User: How does this 91-residue minibinder sit on its target, a DUF4352 domain-containing protein from a Gemmatimonadota bacterium?

Target sequence: MGDPPSAVGEPVDVTGRIELVNDPGAYDAETRVLDLWIRLKNVSAAPIAGPVEVEIRKFGSGMDDTFAEFAPEVLNADNGARGPGARFVYDEALGTEGVLPPGGVSGAMLWRFRLAEPIRVPNLHVYVTGREVP

Starting design: GKRKLGSPLVFIKKDKKKIQLFVILMPPDDMKELKEKIEKVKKENPDASDKELNKKVLKVVKEFMLKNYGIEIKYSGKLTFDDGVLKIKFV

In silico complex, binder last:
């Protein structure tokens, strides 16, 4: 993470204004390491200012919302969390202007996981915060 | 590095409260077969609207997952196929 945000602004839930866009990823079955390359697209009519952070709050298995017994371990979260609560900071991925304009798409960031079991369908519940542009 | 033996298929489901990312981990040969089936649908339906093509592709994906892995995809929605990545907008 770059410089922490000032205490002046408050983070705002922008999940409803974001669409995730994934580049091709990879899965190594021998190590059970899963790489996802994830971009953020602002699908709202207003800009979103950084810090823009993505939080994975829940890990599941399968296509339902049932709590997963075998949650993956997050290997590269920016906040050091290895499970639920892992956060990824998209400030560098927003470029030099630090703002994700309407219709804009961020650079891709790596989300890396180790799976505890050969889970076929990891299911990640994702939330995004950002700041309003004054 | 010493990884990257398979290619995940990613489904993205969004509602007003959260975004769900579903990652289907498949052997490379199965992924190739699925991609070929999807391309066949596109080739056979050159005049199909995006909506019609989306329905046909989703059906192929659902049938493939159920037949080969016993995985039932319960959601429907609009699929976007971009750089080999499938996405579902929640309906």
């Amino acid at each position: 993470m770059g410089d922490p945000p000032s205490a002046v602004g408050e983070p705002v839930d922008v999940t409803g204004r974001i669409e995730l866009v994934n580049d091709p990823g990879a899965y190594d079955a021998e190590t059970r390491v899963l790489d996802l390359w994830i971009r953020l697209k602002n699908v709202s009519a207003a800009p979103i200012a950084g810090p823009v952070e993505v939080e994975i709050r829940k890990f599941g298995s399968g296509m339902d919302d049932t709590f997963a017994e075998f949650a993956p371990e997050v290997l590269n979260a920016d906040n050091g969390a290895r499970g639920p609560g892992a956060r990824f900071v998209y400030d560098e991925a927003l470029g030099t202007e630090g703002v994700l304009p309407p219709g804009g798409v961020s650079g891709a960031m790596l989300w890396r996981f180790r799976l505890a079991e050969p889970i076929r369908v990891p299911n990640l519940h994702v939330y995004v915060t950002g700041r309003e542009v004054p | 590095g010493k990884r990257k033996l398979g290619s995940p298929l990613v489904f993205i489901k969004k509602d007003k409260k959260k975004i769900q990312l579903f990652v289907i981990l498949m052997p490379p040969d199965d992924m190739k077969e699925l991609k070929e089936k999807i391309e066949k649908v596109k080739k056979e339906n050159p005049d199909a609207s995006d909506k019609e093509l989306n329905k046909k592709v989703l059906k192929v994906v659902k049938e493939f997952m159920l037949k080969n892995y016993g995985i039932e995809i319960k959601y429907s929605g609009k699929l976007t196929f971009d750089d080999g990545v499938l996405k579902i907008k929640f309906v």

Expert: The binder's first strand forms backbone hydrogen bonds with target Y27, and its second pairs with target P122, L124 and V126. Binder I19, L21 and V23 meet hydrophobic target side chains, while a binder loop covers target M63. All structures and binding effects here are inferred by computation, not observed in experiments.

Each trial makes replacements in the template, the best binder so far.

User: What does P8V do? This first-strand proline touches target G25, A26 and L34.

Expert: Predicted affinity increases, and V8 enters the template. Valine keeps target G25 and A26 but loses L34, while binder L5, L21 and F22 gain contacts. It may suit the strand better in this particular sequence.

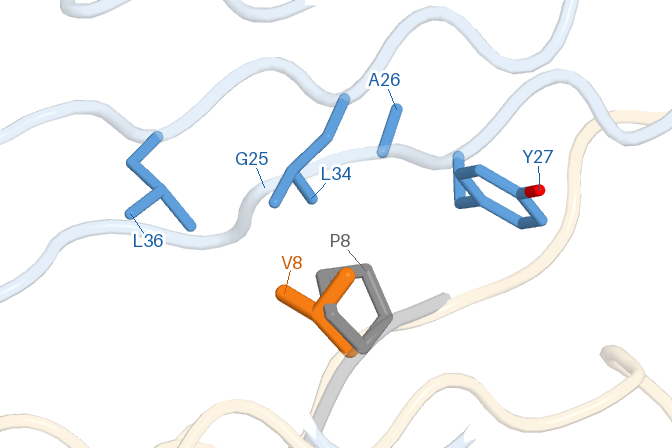
P8V near target G25, A26 and L34, with the old side chain gray, the new one orange and target residues blue. These views use one predicted model apiece and draw its polar contacts as dashes; the description keeps to bonds found in a majority of the models.

User: What about V10L, K17P, K18E and V85I? Binder V10 meets target N22, K17 grazes target T15 and Y127, K18 lies against target H125 and Y127, and V85 touches target P24.

Expert: The modelled interaction gets weaker, so the template stands. E18 leaves target Y127, touches R57 and hydrogen-bonds to H125. L10 and P17 keep the same partners, and I85 adds target N22. No single replacement can be blamed.

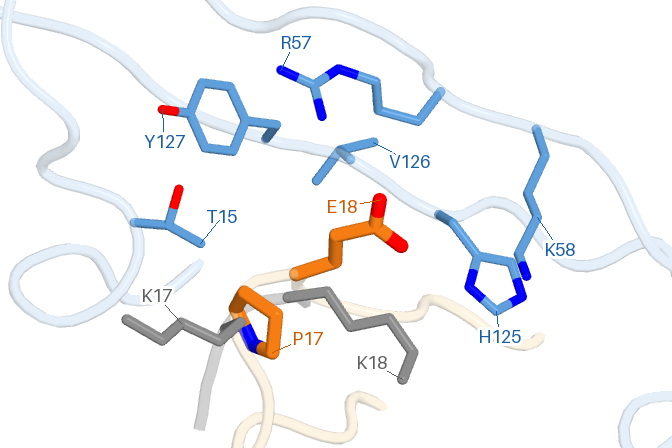
K18E and K17P beside target T15, R57, H125 and Y127.

User: And G6Y, L21I, K89F and F90L? Binder G6 pairs with the backbone of target Y27, L21 contacts target L20, L124 and V126, K89 forms a salt bridge with target E19, and F90 has no consistent partner.

Expert: Together they increase predicted affinity, and all four are kept. Y6 adds packing against target Y27 and A29, and I21 reaches target W111. F89 rests on target E19, and L90 brushes target M63. Broader nonpolar contact may explain the gain, though the contributions are not separated.

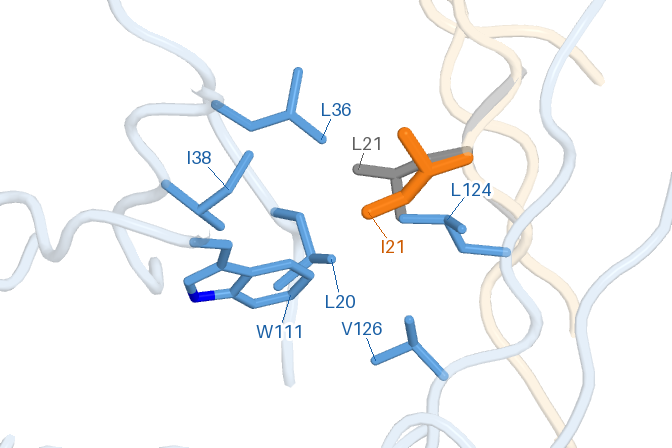
L21I among target L20, W111, L124 and V126.

User: How does I19Y fare? This second-strand isoleucine sits against target T15, I18 and L20.

Expert: Predicted affinity decreases sharply, and I19 stays. Tyrosine adds packing with target E19 and V126 and a hydrogen bond to the target I18 backbone, while binder K18 loses target H125. Despite the added contacts, the ring may be too bulky for the paired strands.

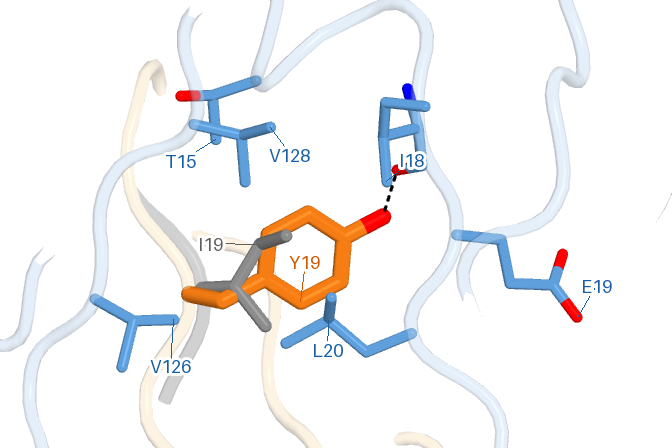
I19Y with target T15, I18, E19, L20 and V126.

User: Neighbouring Q20 lies against target H125 and hydrogen-bonds to it and to target D65. What follows from Q20T?

Expert: A weaker modelled interaction, so Q20 remains. Threonine touches target N123 but makes neither bond, and binder V23 loses target L34 and its backbone pairing with target P122. The shorter side chain probably cannot reach glutamine's polar partners.

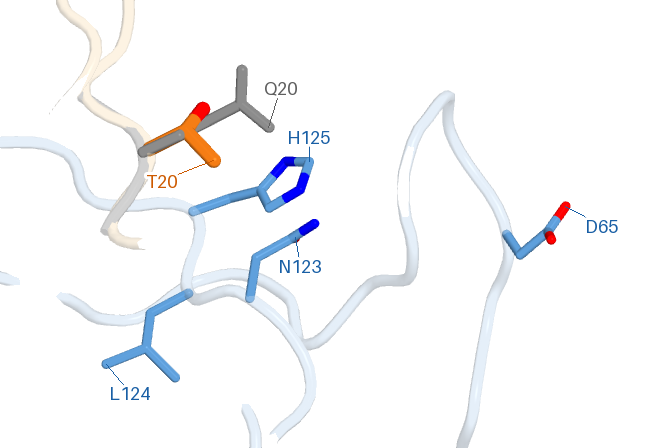
Q20T near target D65, N123 and H125.

User: What happens with K14I, K17R, L25V and V85G? Binder K14 bonds to the backbone of target G16 and I18, K17 skims target T15 and Y127, L25 touches target Y27, and V85 meets target P24.

Expert: Predicted affinity decreases, and none is kept. I14 loses the hydrogen bonds and G85 loses target P24, while R17 and V25 retain the old partners. Either loss could contribute.

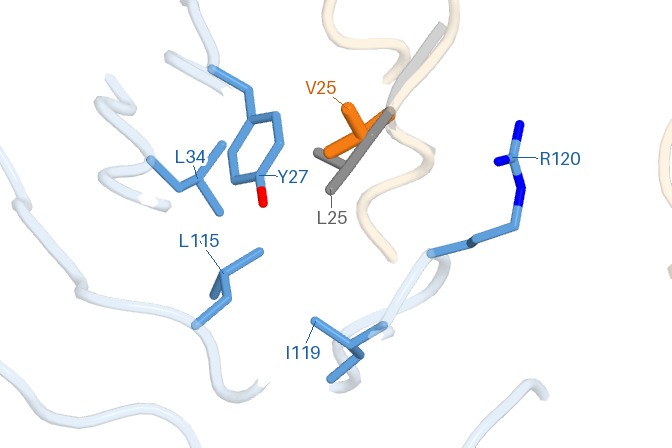
L25V beside target Y27, L34 and L115.

User: Take K18L alone, where the lysine lies along target H125 and Y127.

Expert: Predicted affinity is about the same, and the template keeps K18. Leucine touches both rings too, which suggests that the positive charge is dispensable.

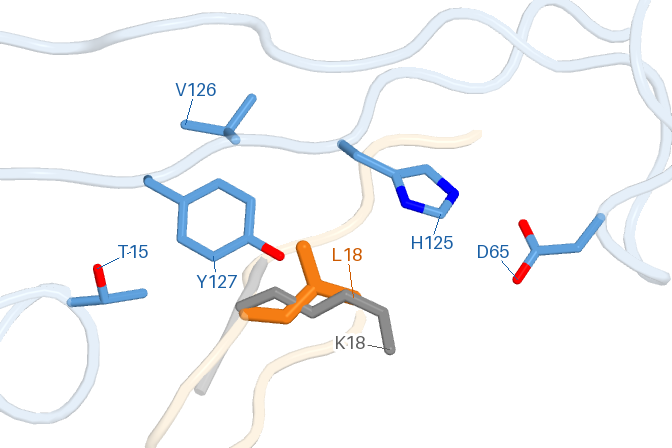
K18L with target H125 and Y127.

User: Binder L25, on the second strand, contacts target Y27. What does L25Y do?

Expert: The modelled interaction gets far weaker, so L25 stays. The variant cannot be placed reliably on the target, leaving no contacts to explain the result. One possibility is that the hydroxyl is poorly accommodated in a nonpolar site.

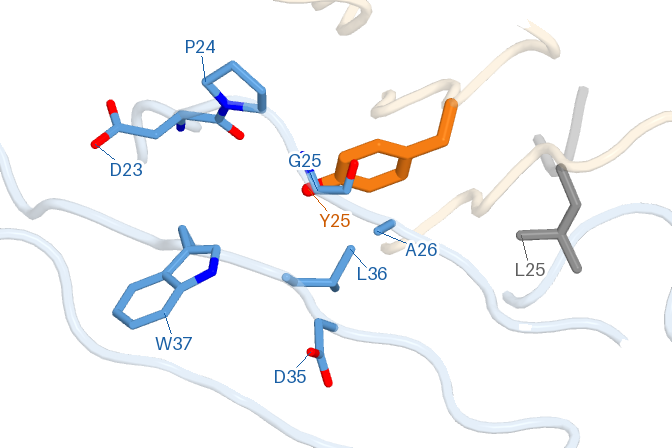
L25Y laid onto the earlier design's pose, with target P24, G25, A26, L36 and W37.

User: And K87N, on the fourth strand, where lysine leans on target V21?

Expert: The modelled interaction gets stronger, and N87 joins the template. Asparagine hydrogen-bonds to both the backbone and the side chain of target N22. Its short amide seems well placed for these partners.

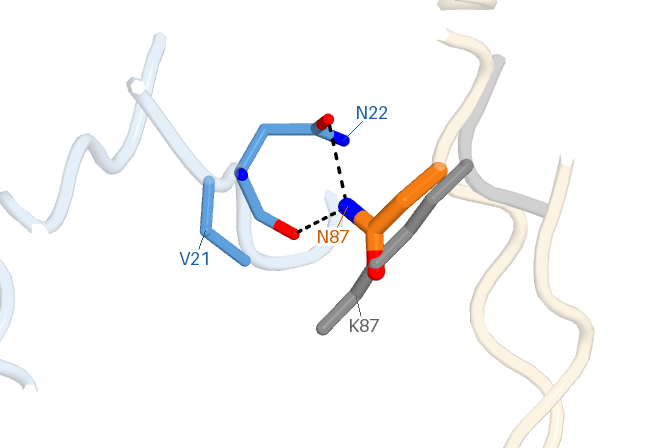
K87N beside target V21 and N22.

User: Nearby F89 rests on target E19. What about F89L?

Expert: There is little change in predicted affinity, and F89 remains. Leucine only grazes target E19, so the ring's packing there appears to matter little.

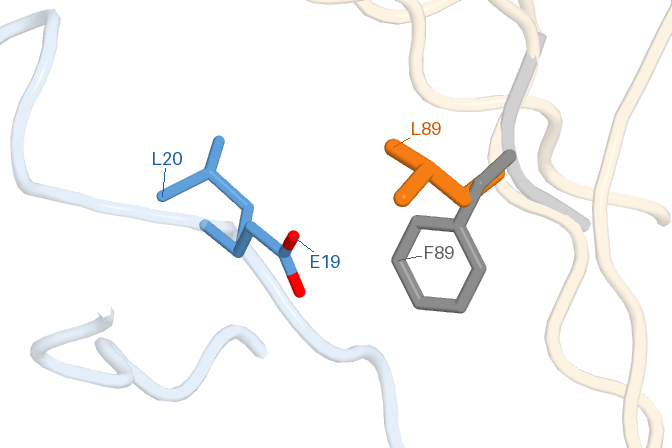
F89L near target E19 and L20.

User: What do I73Y and Y75K do? In this binder loop, I73 touches target M63 and Y75 hydrogen-bonds to that residue's backbone.

Expert: They greatly decrease predicted affinity and are dropped. Neither new residue holds a steady target contact, and binder K4 and N87 each lose a hydrogen bond. The grip around target M63 probably matters, though either replacement could be responsible.

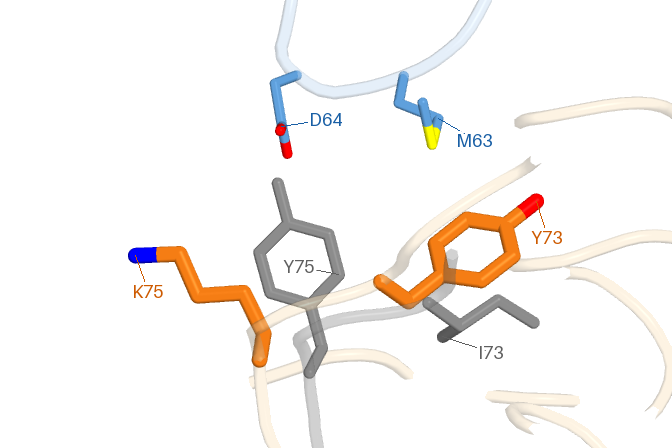
I73Y and Y75K with target M63 and D64.

User: How about F89Y, again at the ring against target E19?

Expert: The modelled interaction holds about level, so the template keeps F89. Tyrosine retains that contact and adds a hydrogen bond to the target L20 backbone. The bond may only repay the cost of displacing water.

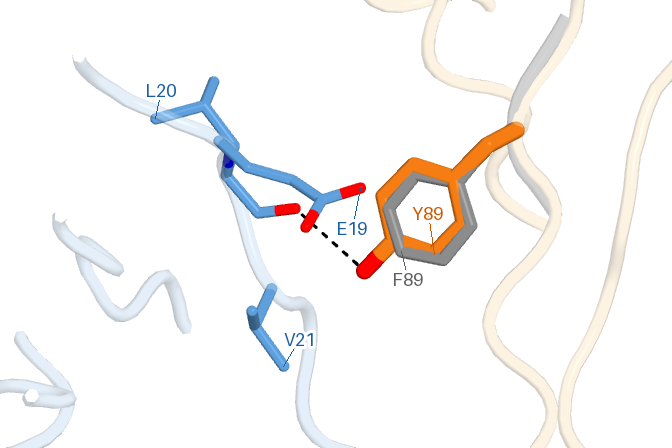
F89Y beside target E19, L20 and V21.

User: Consider L25F with K78R. Binder L25 touches target Y27, while K78, on the third strand, has no stable target contact.

Expert: Predicted affinity increases, and both are carried forward. F25 fits among target Y27, L34, L115 and P122, and R78 forms a salt bridge with target E19. Either or both may supply the gain. The contrast with L25Y suggests that tyrosine's difficulty lies in its hydroxyl more than its ring.

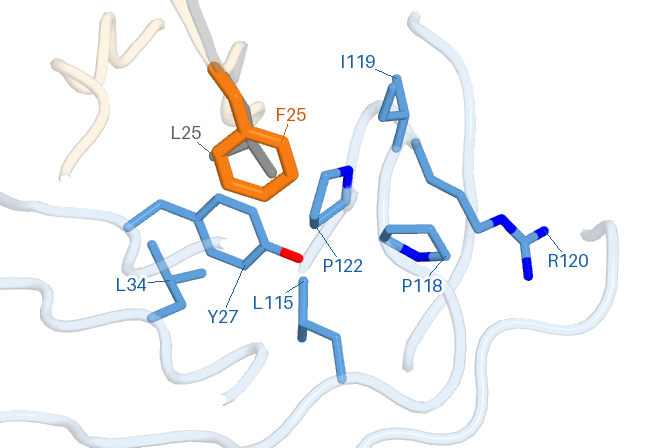
L25F among target Y27, L34, L115 and P122.

User: What does I19V change, given isoleucine's contacts with target T15, I18 and L20?

Expert: Predicted affinity barely moves, and I19 is retained. Valine touches target L20 and V126 and preserves the backbone pairing. Set beside I19Y, this suggests that the site accepts a smaller branched side chain more readily than a large ring.

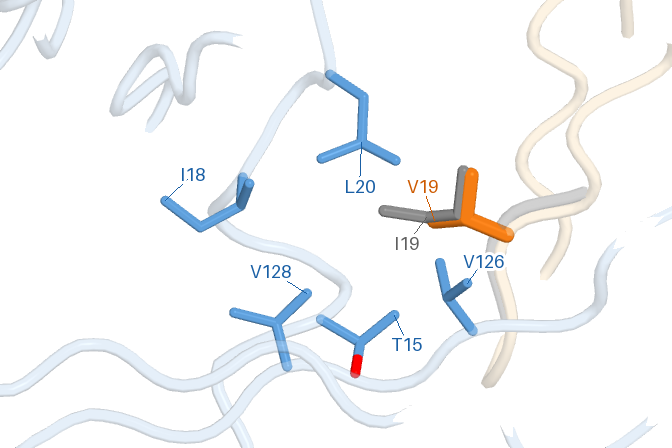
I19V with target T15, I18, L20 and V126.

User: And V8T, I19D, I21F and I71Y? Binder V8 contacts target G25, A26 and Y27; I19 meets target T15, I18 and L20; I21 meets target L20, W111 and V126; and I71 brushes target M63 and V121.

Expert: The modelled interaction becomes much weaker, leaving the template unchanged. No dependable bound arrangement emerges, so contacts cannot identify the cause. Burying a charge at binder position 19 or crowding position 21 are both plausible.

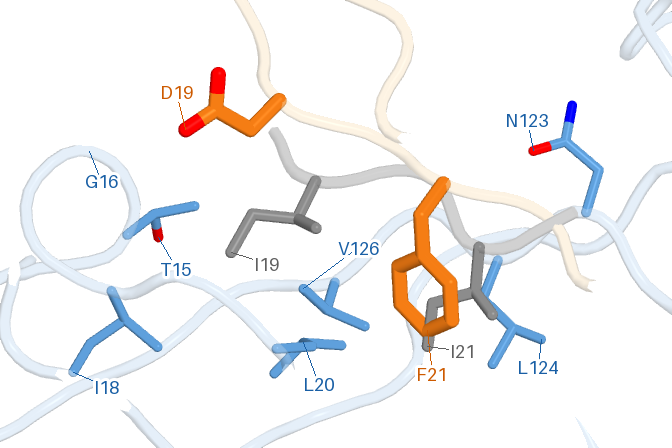
I21F and I19D near target I18, L20, L124 and V126.

User: What happens with K18G, at the side chain lying on target H125 and Y127?

Expert: Predicted affinity is essentially unchanged, and K18 stays. Glycine loses both contacts and only skims target T15 and V126. The lysine's packing therefore seems to contribute little.

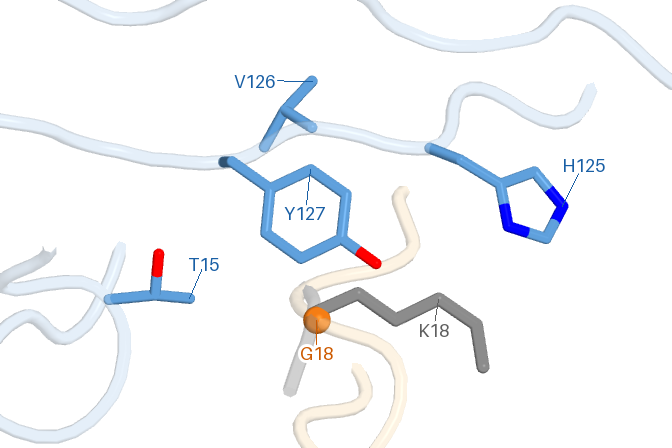
K18G beside target T15, H125, V126 and Y127.

User: How do L5I and V8P fare? Binder L5 touches target D28, and V8 covers target G25, A26 and Y27.

Expert: The modelled interaction is about as strong as before, and neither is adopted. I5 keeps target D28, while P8 trades target Y27 for L34. Valine's earlier advantage may depend on the surrounding sequence, or L5I may offset its loss.

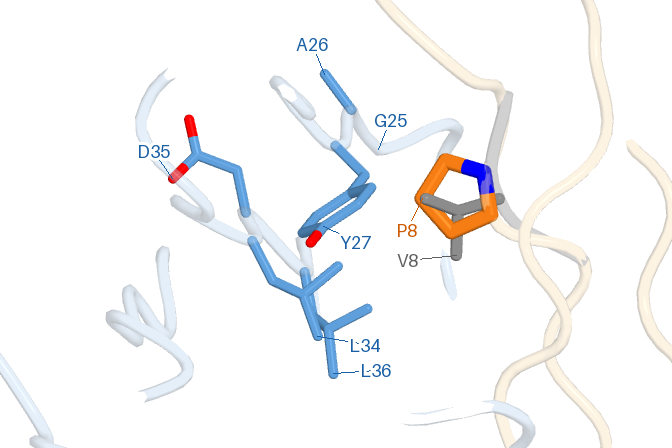
V8P with target G25, A26, Y27 and L34.

User: What about R3V and Y6F? Binder R3 has no lasting target contact, and Y6 lies against target Y27 and A29.

Expert: They leave predicted affinity about level, so the template stands. V3 grazes target A29, and F6 preserves tyrosine's packing and backbone bond. The hydroxyl appears unnecessary here.

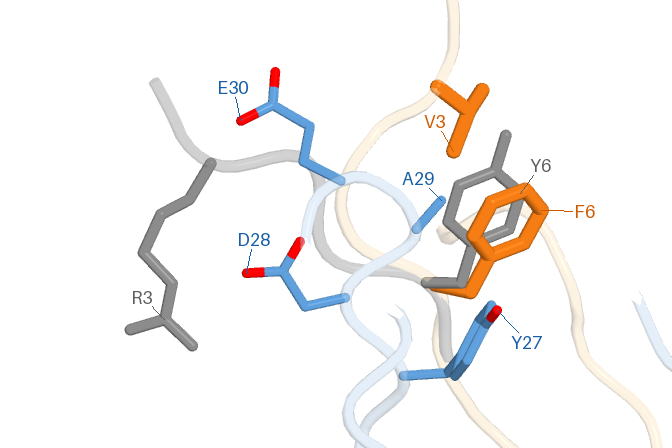
Y6F and R3V near target Y27, D28, A29 and E30.

User: Binder V10, on the first strand, sits against target N22. What does V10H do?

Expert: Predicted affinity decreases steeply, and V10 is kept. Histidine hydrogen-bonds to target N22 and reaches target L36, while binder Y75 loses its bond to target M63. The local contacts do not explain so large a drop, though a polar ring may be costly to bury here.

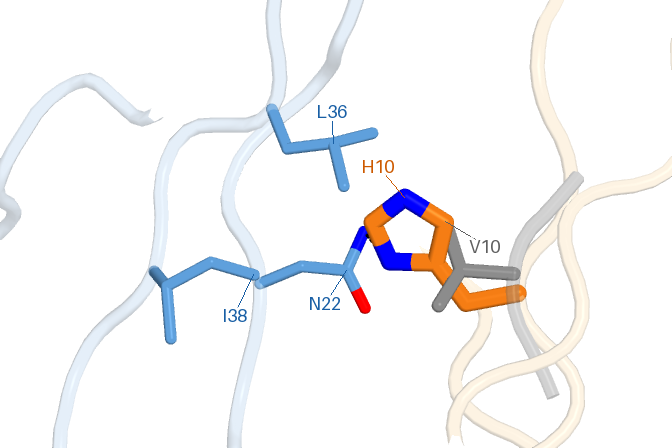
V10H beside target N22, L36 and I38.

User: Which design comes out best overall?

Expert: The template carrying G6Y, P8V, L21I, L25F, K78R, K87N, K89F and F90L. Its modelled interaction is far stronger than the starting design's, and its interface is predicted with confidence.

Final design: GKRKLYSVLVFIKKDKKKIQIFVIFMPPDDMKELKEKIEKVKKENPDASDKELNKKVLKVVKEFMLKNYGIEIKYSGRLTFDDGVLNIFLV

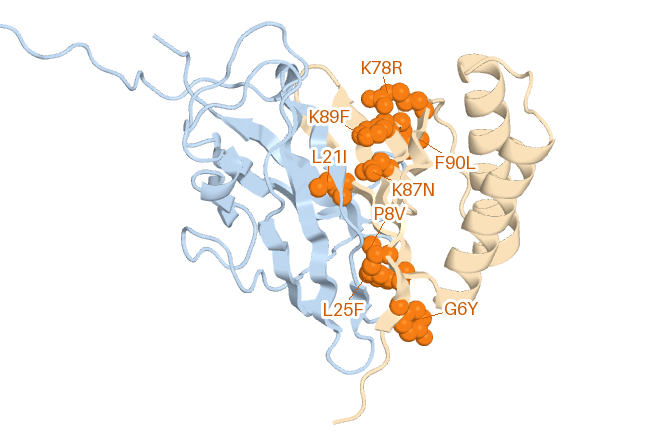
The whole final complex, with the target pale blue, the binder pale orange and side chains that differ from the start as orange spheres.

User: What does this target want from a binder?

Expert: The predictions favor backbone pairing on two sides: binder position 6 with target Y27, and binder positions 19, 21 and 23 with target V126, L124 and P122. Compact, branched hydrophobic side chains suit binder positions 10, 19, 21 and 23. An aromatic ring at 6 and phenylalanine at 25 extend the packing, although neither is tested alone.

Around that core, they favor binder Q20 reaching toward target N123 and H125, binder N87 bonding to target N22, and binder I73 and Y75 holding target M63. Binder R78 may help by pairing with target E19. Binder positions 18 and 89 tolerate several side chains.

They disfavor histidine at binder position 10, tyrosine at 19 or 25, threonine at 20, and disruption of the loop over target M63. Extra contacts alone do not ensure higher predicted affinity, so each side chain's size and polarity should match its site.